The target was the acyl carrier protein from the Bacteroidota/Chlorobiota group: MKEKIIGIMAEVFEMPINEFPTEITQGNIENWDSLKHLNLIVELEDAFDKSFEPEEIGEMTSMDKIIEMIEK

The starting nanobody, numbered sequentially along its chain, was: EVQLVESGGGLVQPGGSLTLSCAASGFISNYKMSAWYRQAPGKKRELVAGILSVGTEAYMDSVKGRFTISRDNAKNSVYLQMNSLRAEDTAVYYCATKAKPPSGKDKEKDSELWGQGTLVTVSS

Nothing here was measured at the bench; the structures and the effects on binding were all computed.

Under M33L+G50A, the nanobody's predicted affinity moved far below that of the reference, meaning the best design so far, here the starting sequence. Met33 in CDR1 had rested against the target's Leu38 and Val42, while Gly50 in CDR2 had grazed Leu35 and Leu38. The variant could not be placed reliably on the target. A branched leucine or an added methyl group may have crowded this hydrophobic surface, and neither was kept.

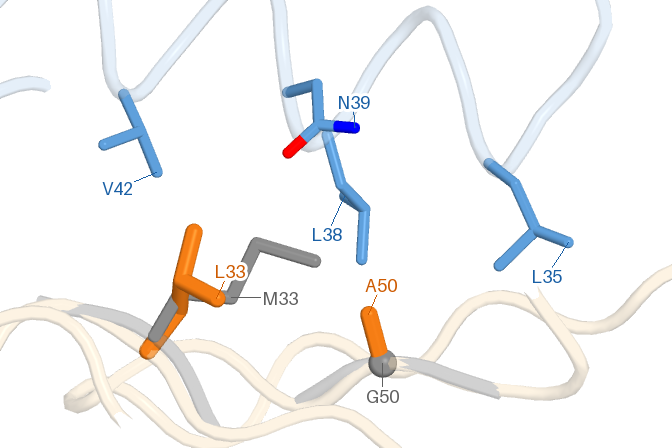
M33L+G50A overlaid on the reference pose, with old side chains gray, new ones orange, and target Leu35, Leu38, Asn39 and Val42 blue. Throughout, dashed lines are the polar contacts of just the one model drawn; the text counts only contacts that most of the models share.

When K32E+K98R was introduced into the reference, modelled binding declined sharply. Lys32 in CDR1 had lain against target Val42, and Lys98 in CDR3 had formed a salt bridge with target Glu43. No dependable pose emerged. Arginine preserved the charge at 98, so the likelier culprit was glutamate at 32, facing an already acidic helix.

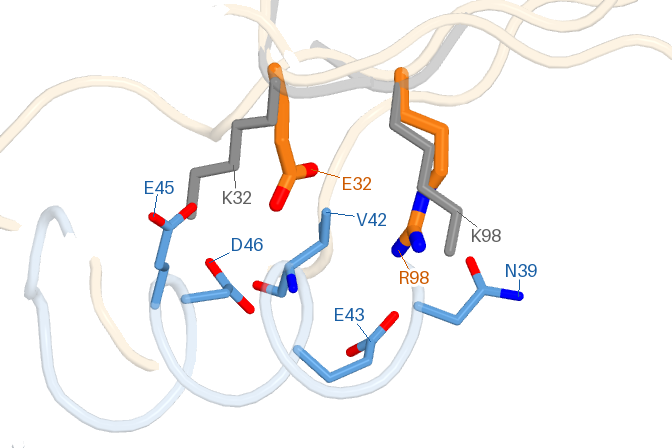
K32E+K98R overlaid on the reference pose, by target Val42, Glu43, Glu45 and Asp46.

Had Y59Q+D110F been adopted, the target would have been held about equally tightly, by prediction. In CDR2, Tyr59's backbone hydrogen bond to target Ser34 gave way to a faint touch of glutamine on Leu35. In CDR3, phenylalanine lay against target Asp46, where Asp110 had brought a like charge close. A lost bond and a relieved repulsion may have cancelled, and the reference stood.

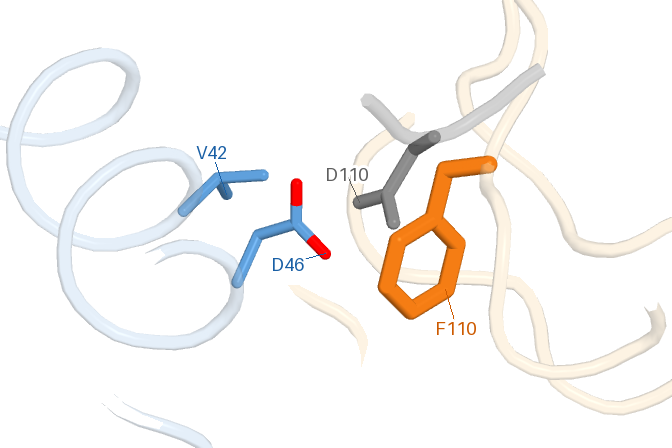
D110F beside target Val42 and Asp46.

So here was the deal with the K32N+L52I variant: it was predicted to bind far worse. Lys32 had contacted target Val42, and Leu52 in CDR2 had nestled against Leu38 and Ile41. With the new pose uncertain, either the lost positive charge or isoleucine's branch near the backbone could have been responsible.

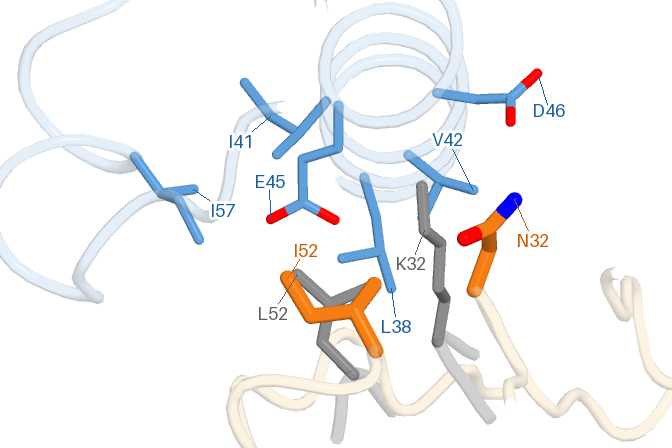
K32N+L52I among target Leu38, Ile41, Val42 and Asp46.

Under K32H+M33V, computed affinity dropped steeply. Both original CDR1 side chains had leaned on target Val42, with Met33 also reaching Leu38. The variant had no trustworthy pose, perhaps because these shorter, stiffer side chains could not span the same distance.

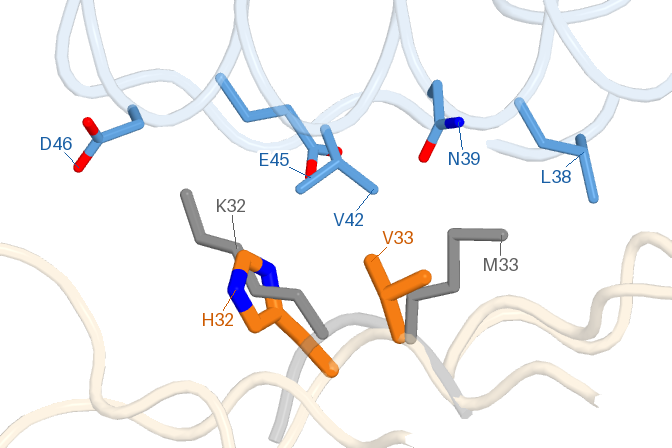
K32H+M33V overlaid on the reference pose, by target Leu38, Val42 and Asp46.

When L52Y+V54L went into the reference, predicted binding declined. In CDR2, Leu52 had covered target Leu38 and Ile41, and Val54 had met target Pro54. Both replacements added bulk, which may have strained the fit, though the complex was too uncertain to show it.

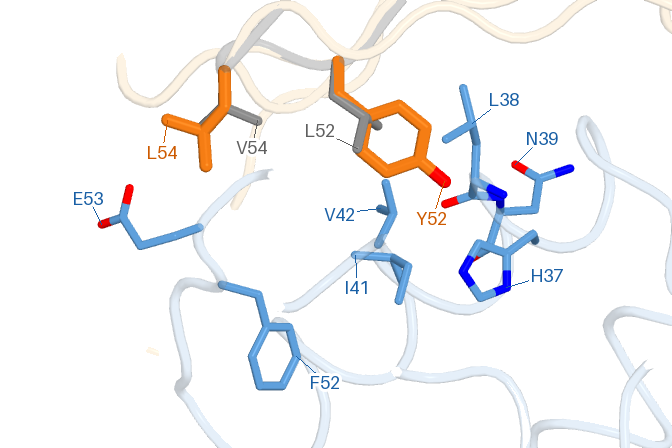
L52Y+V54L overlaid on the reference pose, by target Leu38, Ile41, Val42 and Phe52.

With M33V+E108Y adopted, the modelled hold on the target would have been much weaker. Glu108 in CDR3 had made no lasting contact, whereas Met33 had bridged target Leu38 and Val42. No clear pose was found. Suspicion fell on losing the methionine, although its replacement had always come with another.

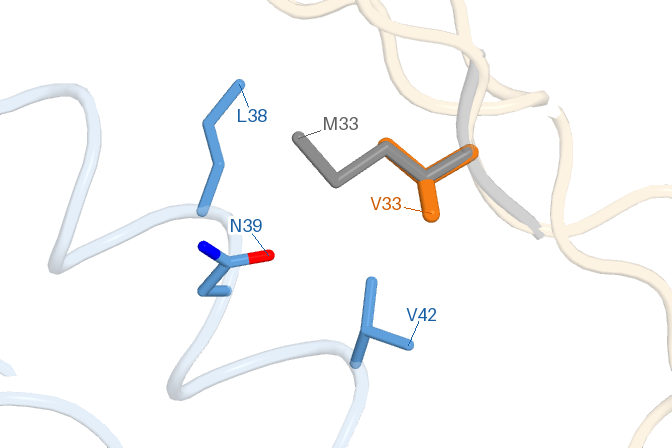
M33V overlaid on the reference pose, by target Leu38, Asn39 and Val42.

The deal with K32E+E57L was that it bound far worse in the model. Glu57 in CDR2 had only brushed target Leu38, while Lys32 had sat against Val42. The variant's placement was unresolved, but the result again fitted the idea that an acid at 32 was unwelcome near target Glu45 and Asp46.

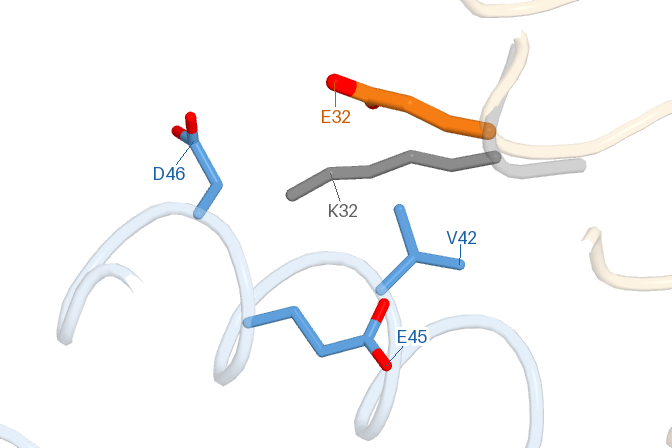
K32E overlaid on the reference pose, by target Val42, Glu45 and Asp46.

Under K32R+V54M, expected affinity fell a long way. The original residues had touched target Val42 and Pro54, respectively, and their successors could not be located with confidence. Keeping a positive charge at 32 was evidently not enough here; arginine's broad tip or methionine's length may have fitted poorly.

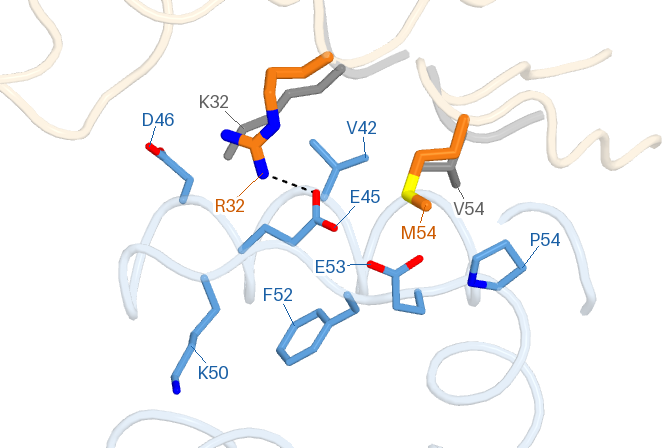
K32R+V54M near target Val42, Glu45, Asp46 and Pro54.

When I51M+A58W was introduced, computed binding deteriorated badly. Both positions lay in CDR2, where Ile51 had merely skimmed target Leu38 but Ala58 had been tucked against Ser34, Leu35 and Leu38. There was no credible pose, plausibly because tryptophan could not occupy a space suited to a methyl group.

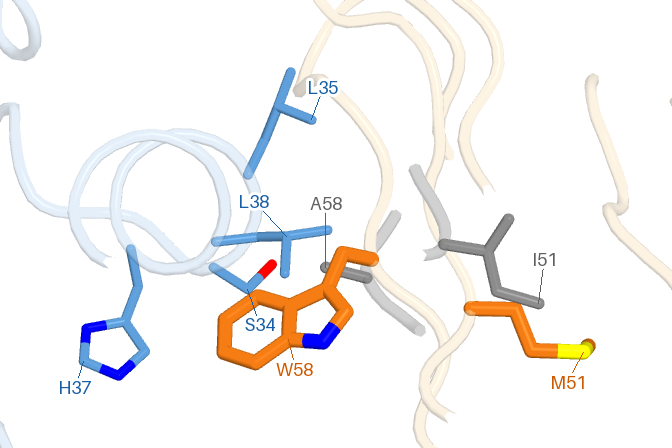
I51M+A58W beside target Ser34, Leu35, His37 and Leu38.

Had E57L+A58T been adopted, the predicted grip would have been weaker. Glu57 had been marginal to the interface, while Ala58 had fitted closely against the start of the target's helix. The new arrangement was uncertain, but even threonine may have been too large or polar there.

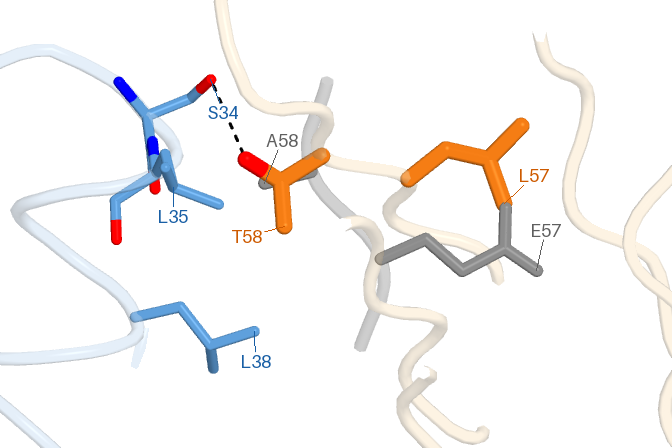
E57L+A58T beside target Ser34, Leu35 and Leu38.

As for L52D+E57N, it was modelled to bind far worse. The variant yielded no reliable complex. Since Glu57 had hardly met the target, aspartate at 52 seemed the greater liability: burying a charge against target Leu38 and Ile41 would strip away its water with little in return.

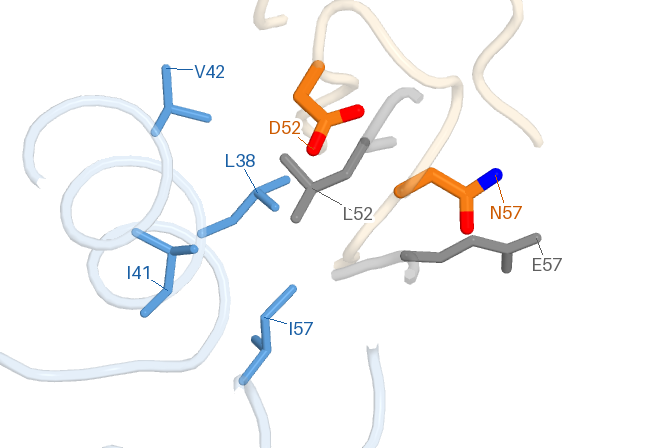
L52D+E57N near target Leu38, Ile41, Val42 and Ile57.

Under V54G+Y59L, predicted affinity moved downward. Val54 had rested on target Pro54, and Tyr59's backbone had bonded to Ser34. Leucine could in principle keep that bond, whereas glycine removed a hydrophobic side chain and may have loosened CDR2. No firm pose settled the question, and the starting design remained the reference.

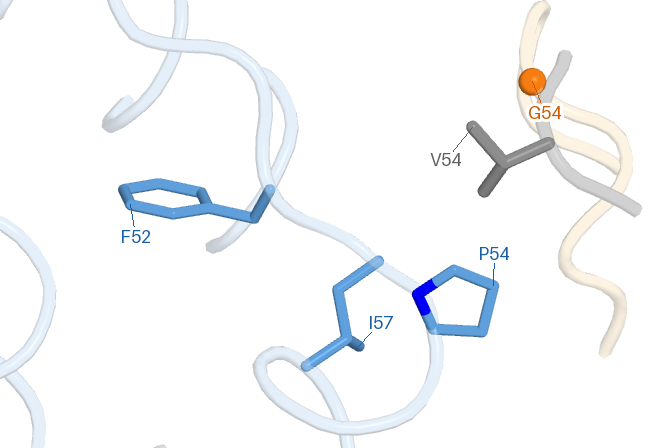
V54G near target Phe52, Pro54 and Ile57.

When T56V+K98R was introduced, modelled binding improved, and this variant became the reference. Valine at 56 in CDR2 kept threonine's contact with target Leu38 and added Pro54; a methyl in place of a hydroxyl plausibly suited those nonpolar neighbours. Arg98 retained the salt bridge to target Glu43 and also lay against Val42. Neither replacement could claim the gain alone, but arginine's presence here strengthened the earlier suspicion of K32E.

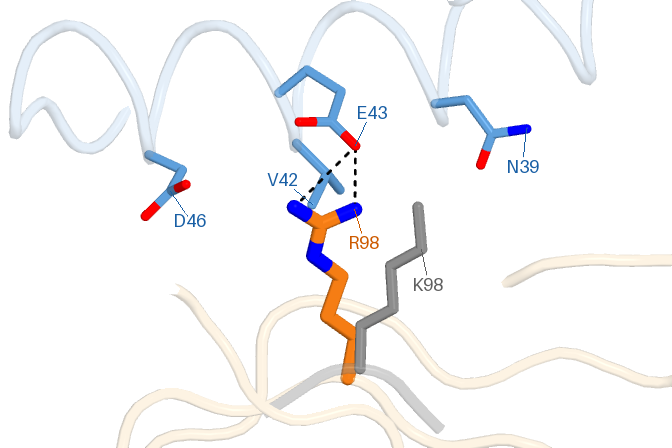
K98R beside target Asn39, Val42, Glu43 and Asp46.

Had V56P+K109M been adopted, the target would have been held far more weakly, by computation. Proline lost Val56's contacts with target Leu38 and Pro54, and methionine in CDR3 lost Lys109's glancing touch on Asp46. Proline's constrained backbone may have distorted CDR2, though removing a positive charge near an acid could also have mattered.

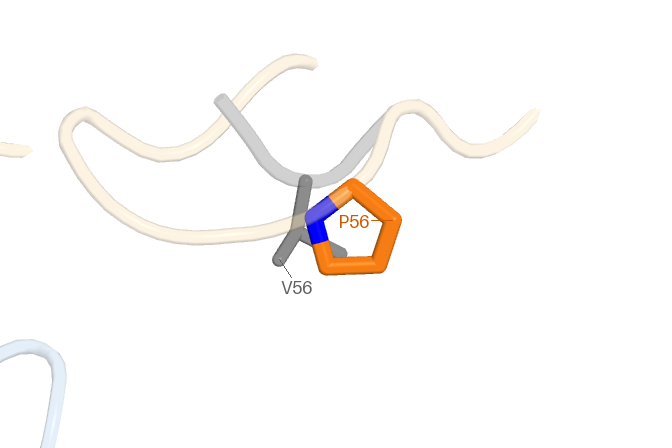
V56P with the reference binder overlaid on the new pose, and no target residue near enough to draw.

Here was the deal with K100Y+D106E: predicted binding stayed about the same. In CDR3, Lys100's salt bridge to target Asp49 was exchanged for tyrosine lying against Asp46, and glutamate at 106 lost a marginal contact with Asp49. The new packing may have offset the lost bridge. Neither replacement was carried forward.

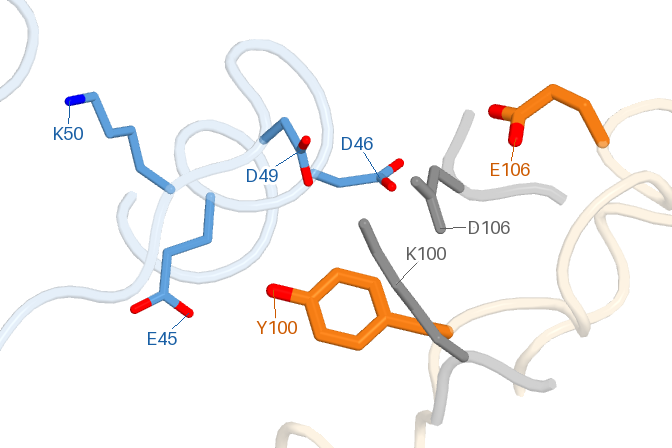
K100Y+D106E near target Glu45, Asp46, Asp49 and Lys50.

Under L52M+V56W, computed affinity went down. Where the reference's Leu52 had met only target Leu38, methionine also reached Ile41, Val42 and Ile57. Tryptophan at 56 traded target Leu38 and Pro54 for Ile57 and Gly58. Elsewhere, the binder's Lys64 and Asp110 gained hydrogen bonds to Ser34 and Asp46, respectively, but its Asp61 approached the like-charged target Asp33. The added contacts may have reflected a shifted, less comfortable fit, and the variant was set aside.

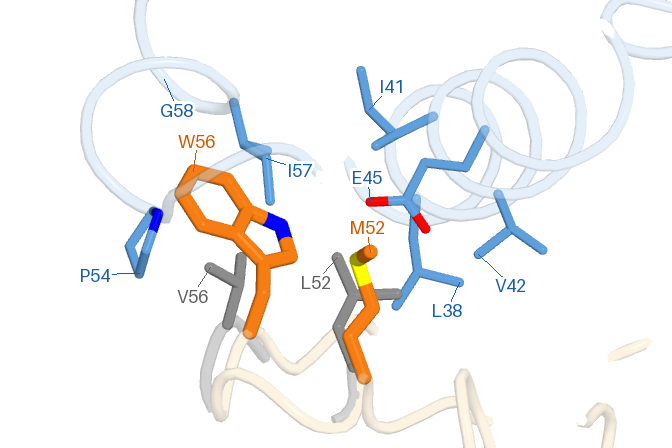
L52M+V56W among target Leu38, Ile41, Val42, Pro54, Ile57 and Gly58.

When E57I+D106N entered the reference, predicted binding improved, and both replacements were carried forward. The binder's Ile57 only grazed target Leu38, as glutamate had, and Asn106 lost a slight touch on target Asp49. The backbone of Asp110 gained a hydrogen bond to target Asp46. Contacts at the replaced positions explained little; shedding negative charge opposite an acidic target may have helped.

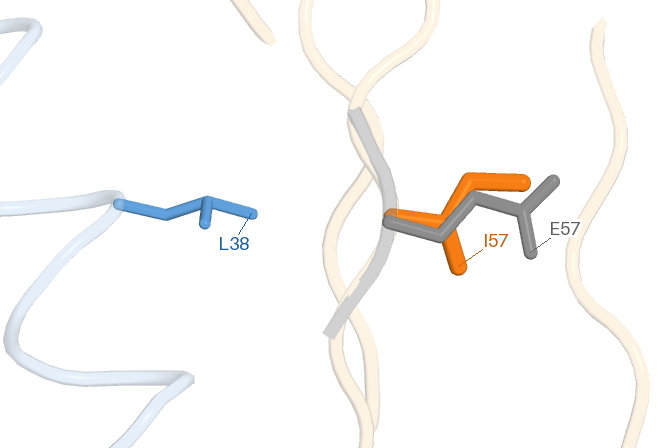
E57I beside target Leu38.

With N106D+S111K adopted, the target was expected to be held more tightly, and this variant became the reference. Neither CDR3 position made a lasting contact before or after, although the binder's Val56 regained contact with target Leu38. The contacts offered no clear explanation. Aspartate's return at 106 suggested that it need not be removed, and Lys111 may have balanced its charge or altered the loop.

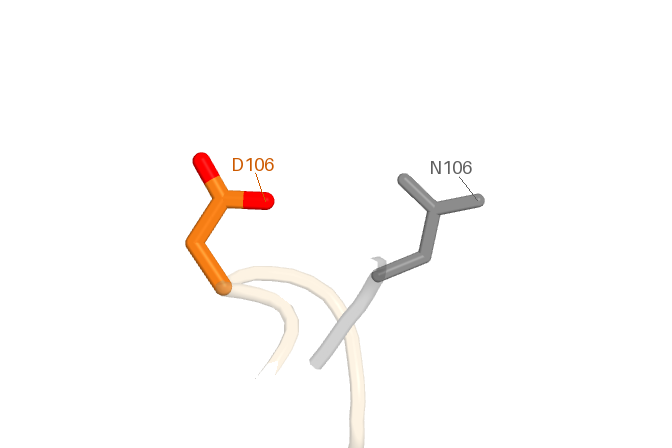
N106D with the previous reference overlaid on the new pose, and no target residue near enough to draw.

That variant was the best overall. It carried T56V+E57I+K98R+S111K, had a confidently modelled interface, and was predicted to bind far better than the start: EVQLVESGGGLVQPGGSLTLSCAASGFISNYKMSAWYRQAPGKKRELVAGILSVGVIAYMDSVKGRFTISRDNAKNSVYLQMNSLRAEDTAVYYCATRAKPPSGKDKEKDKELWGQGTLVTVSS

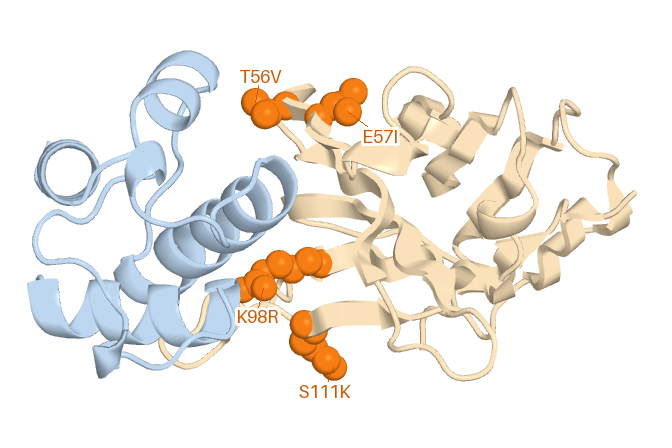
The whole final complex, with the target pale blue, the binder pale orange, and side chains differing from the start as orange spheres.

What the predictions favored was, first, a closely fitted hydrophobic surface. The binder's Met33, Leu52, Val56 and Ala58 gathered around target Leu38, with Met33 extending to Val42. Framework Leu47 and the small Ala58 covered target Leu35, while Val54 and Val56 met target Pro54. Second, they favored positive side chains beside that patch: the binder's Arg98 lay on Val42 and paired with Glu43 and Asp46, and its Lys100 also paired with Asp46, although a variant with tyrosine at 100 did about as well as its reference.

The things to avoid were less certain, because replacements came in pairs. Predicted binding suffered in variants with extra bulk at binder positions 50 or 58, proline or tryptophan at 56, or any of the replacements tried for Lys32, Met33, Leu52 and Val54, even though Lys32 was not among the final design's main contacts. On the whole, the predictions favored modest nonpolar side chains at the centre, cations facing the target's acids, and less net negative charge around them.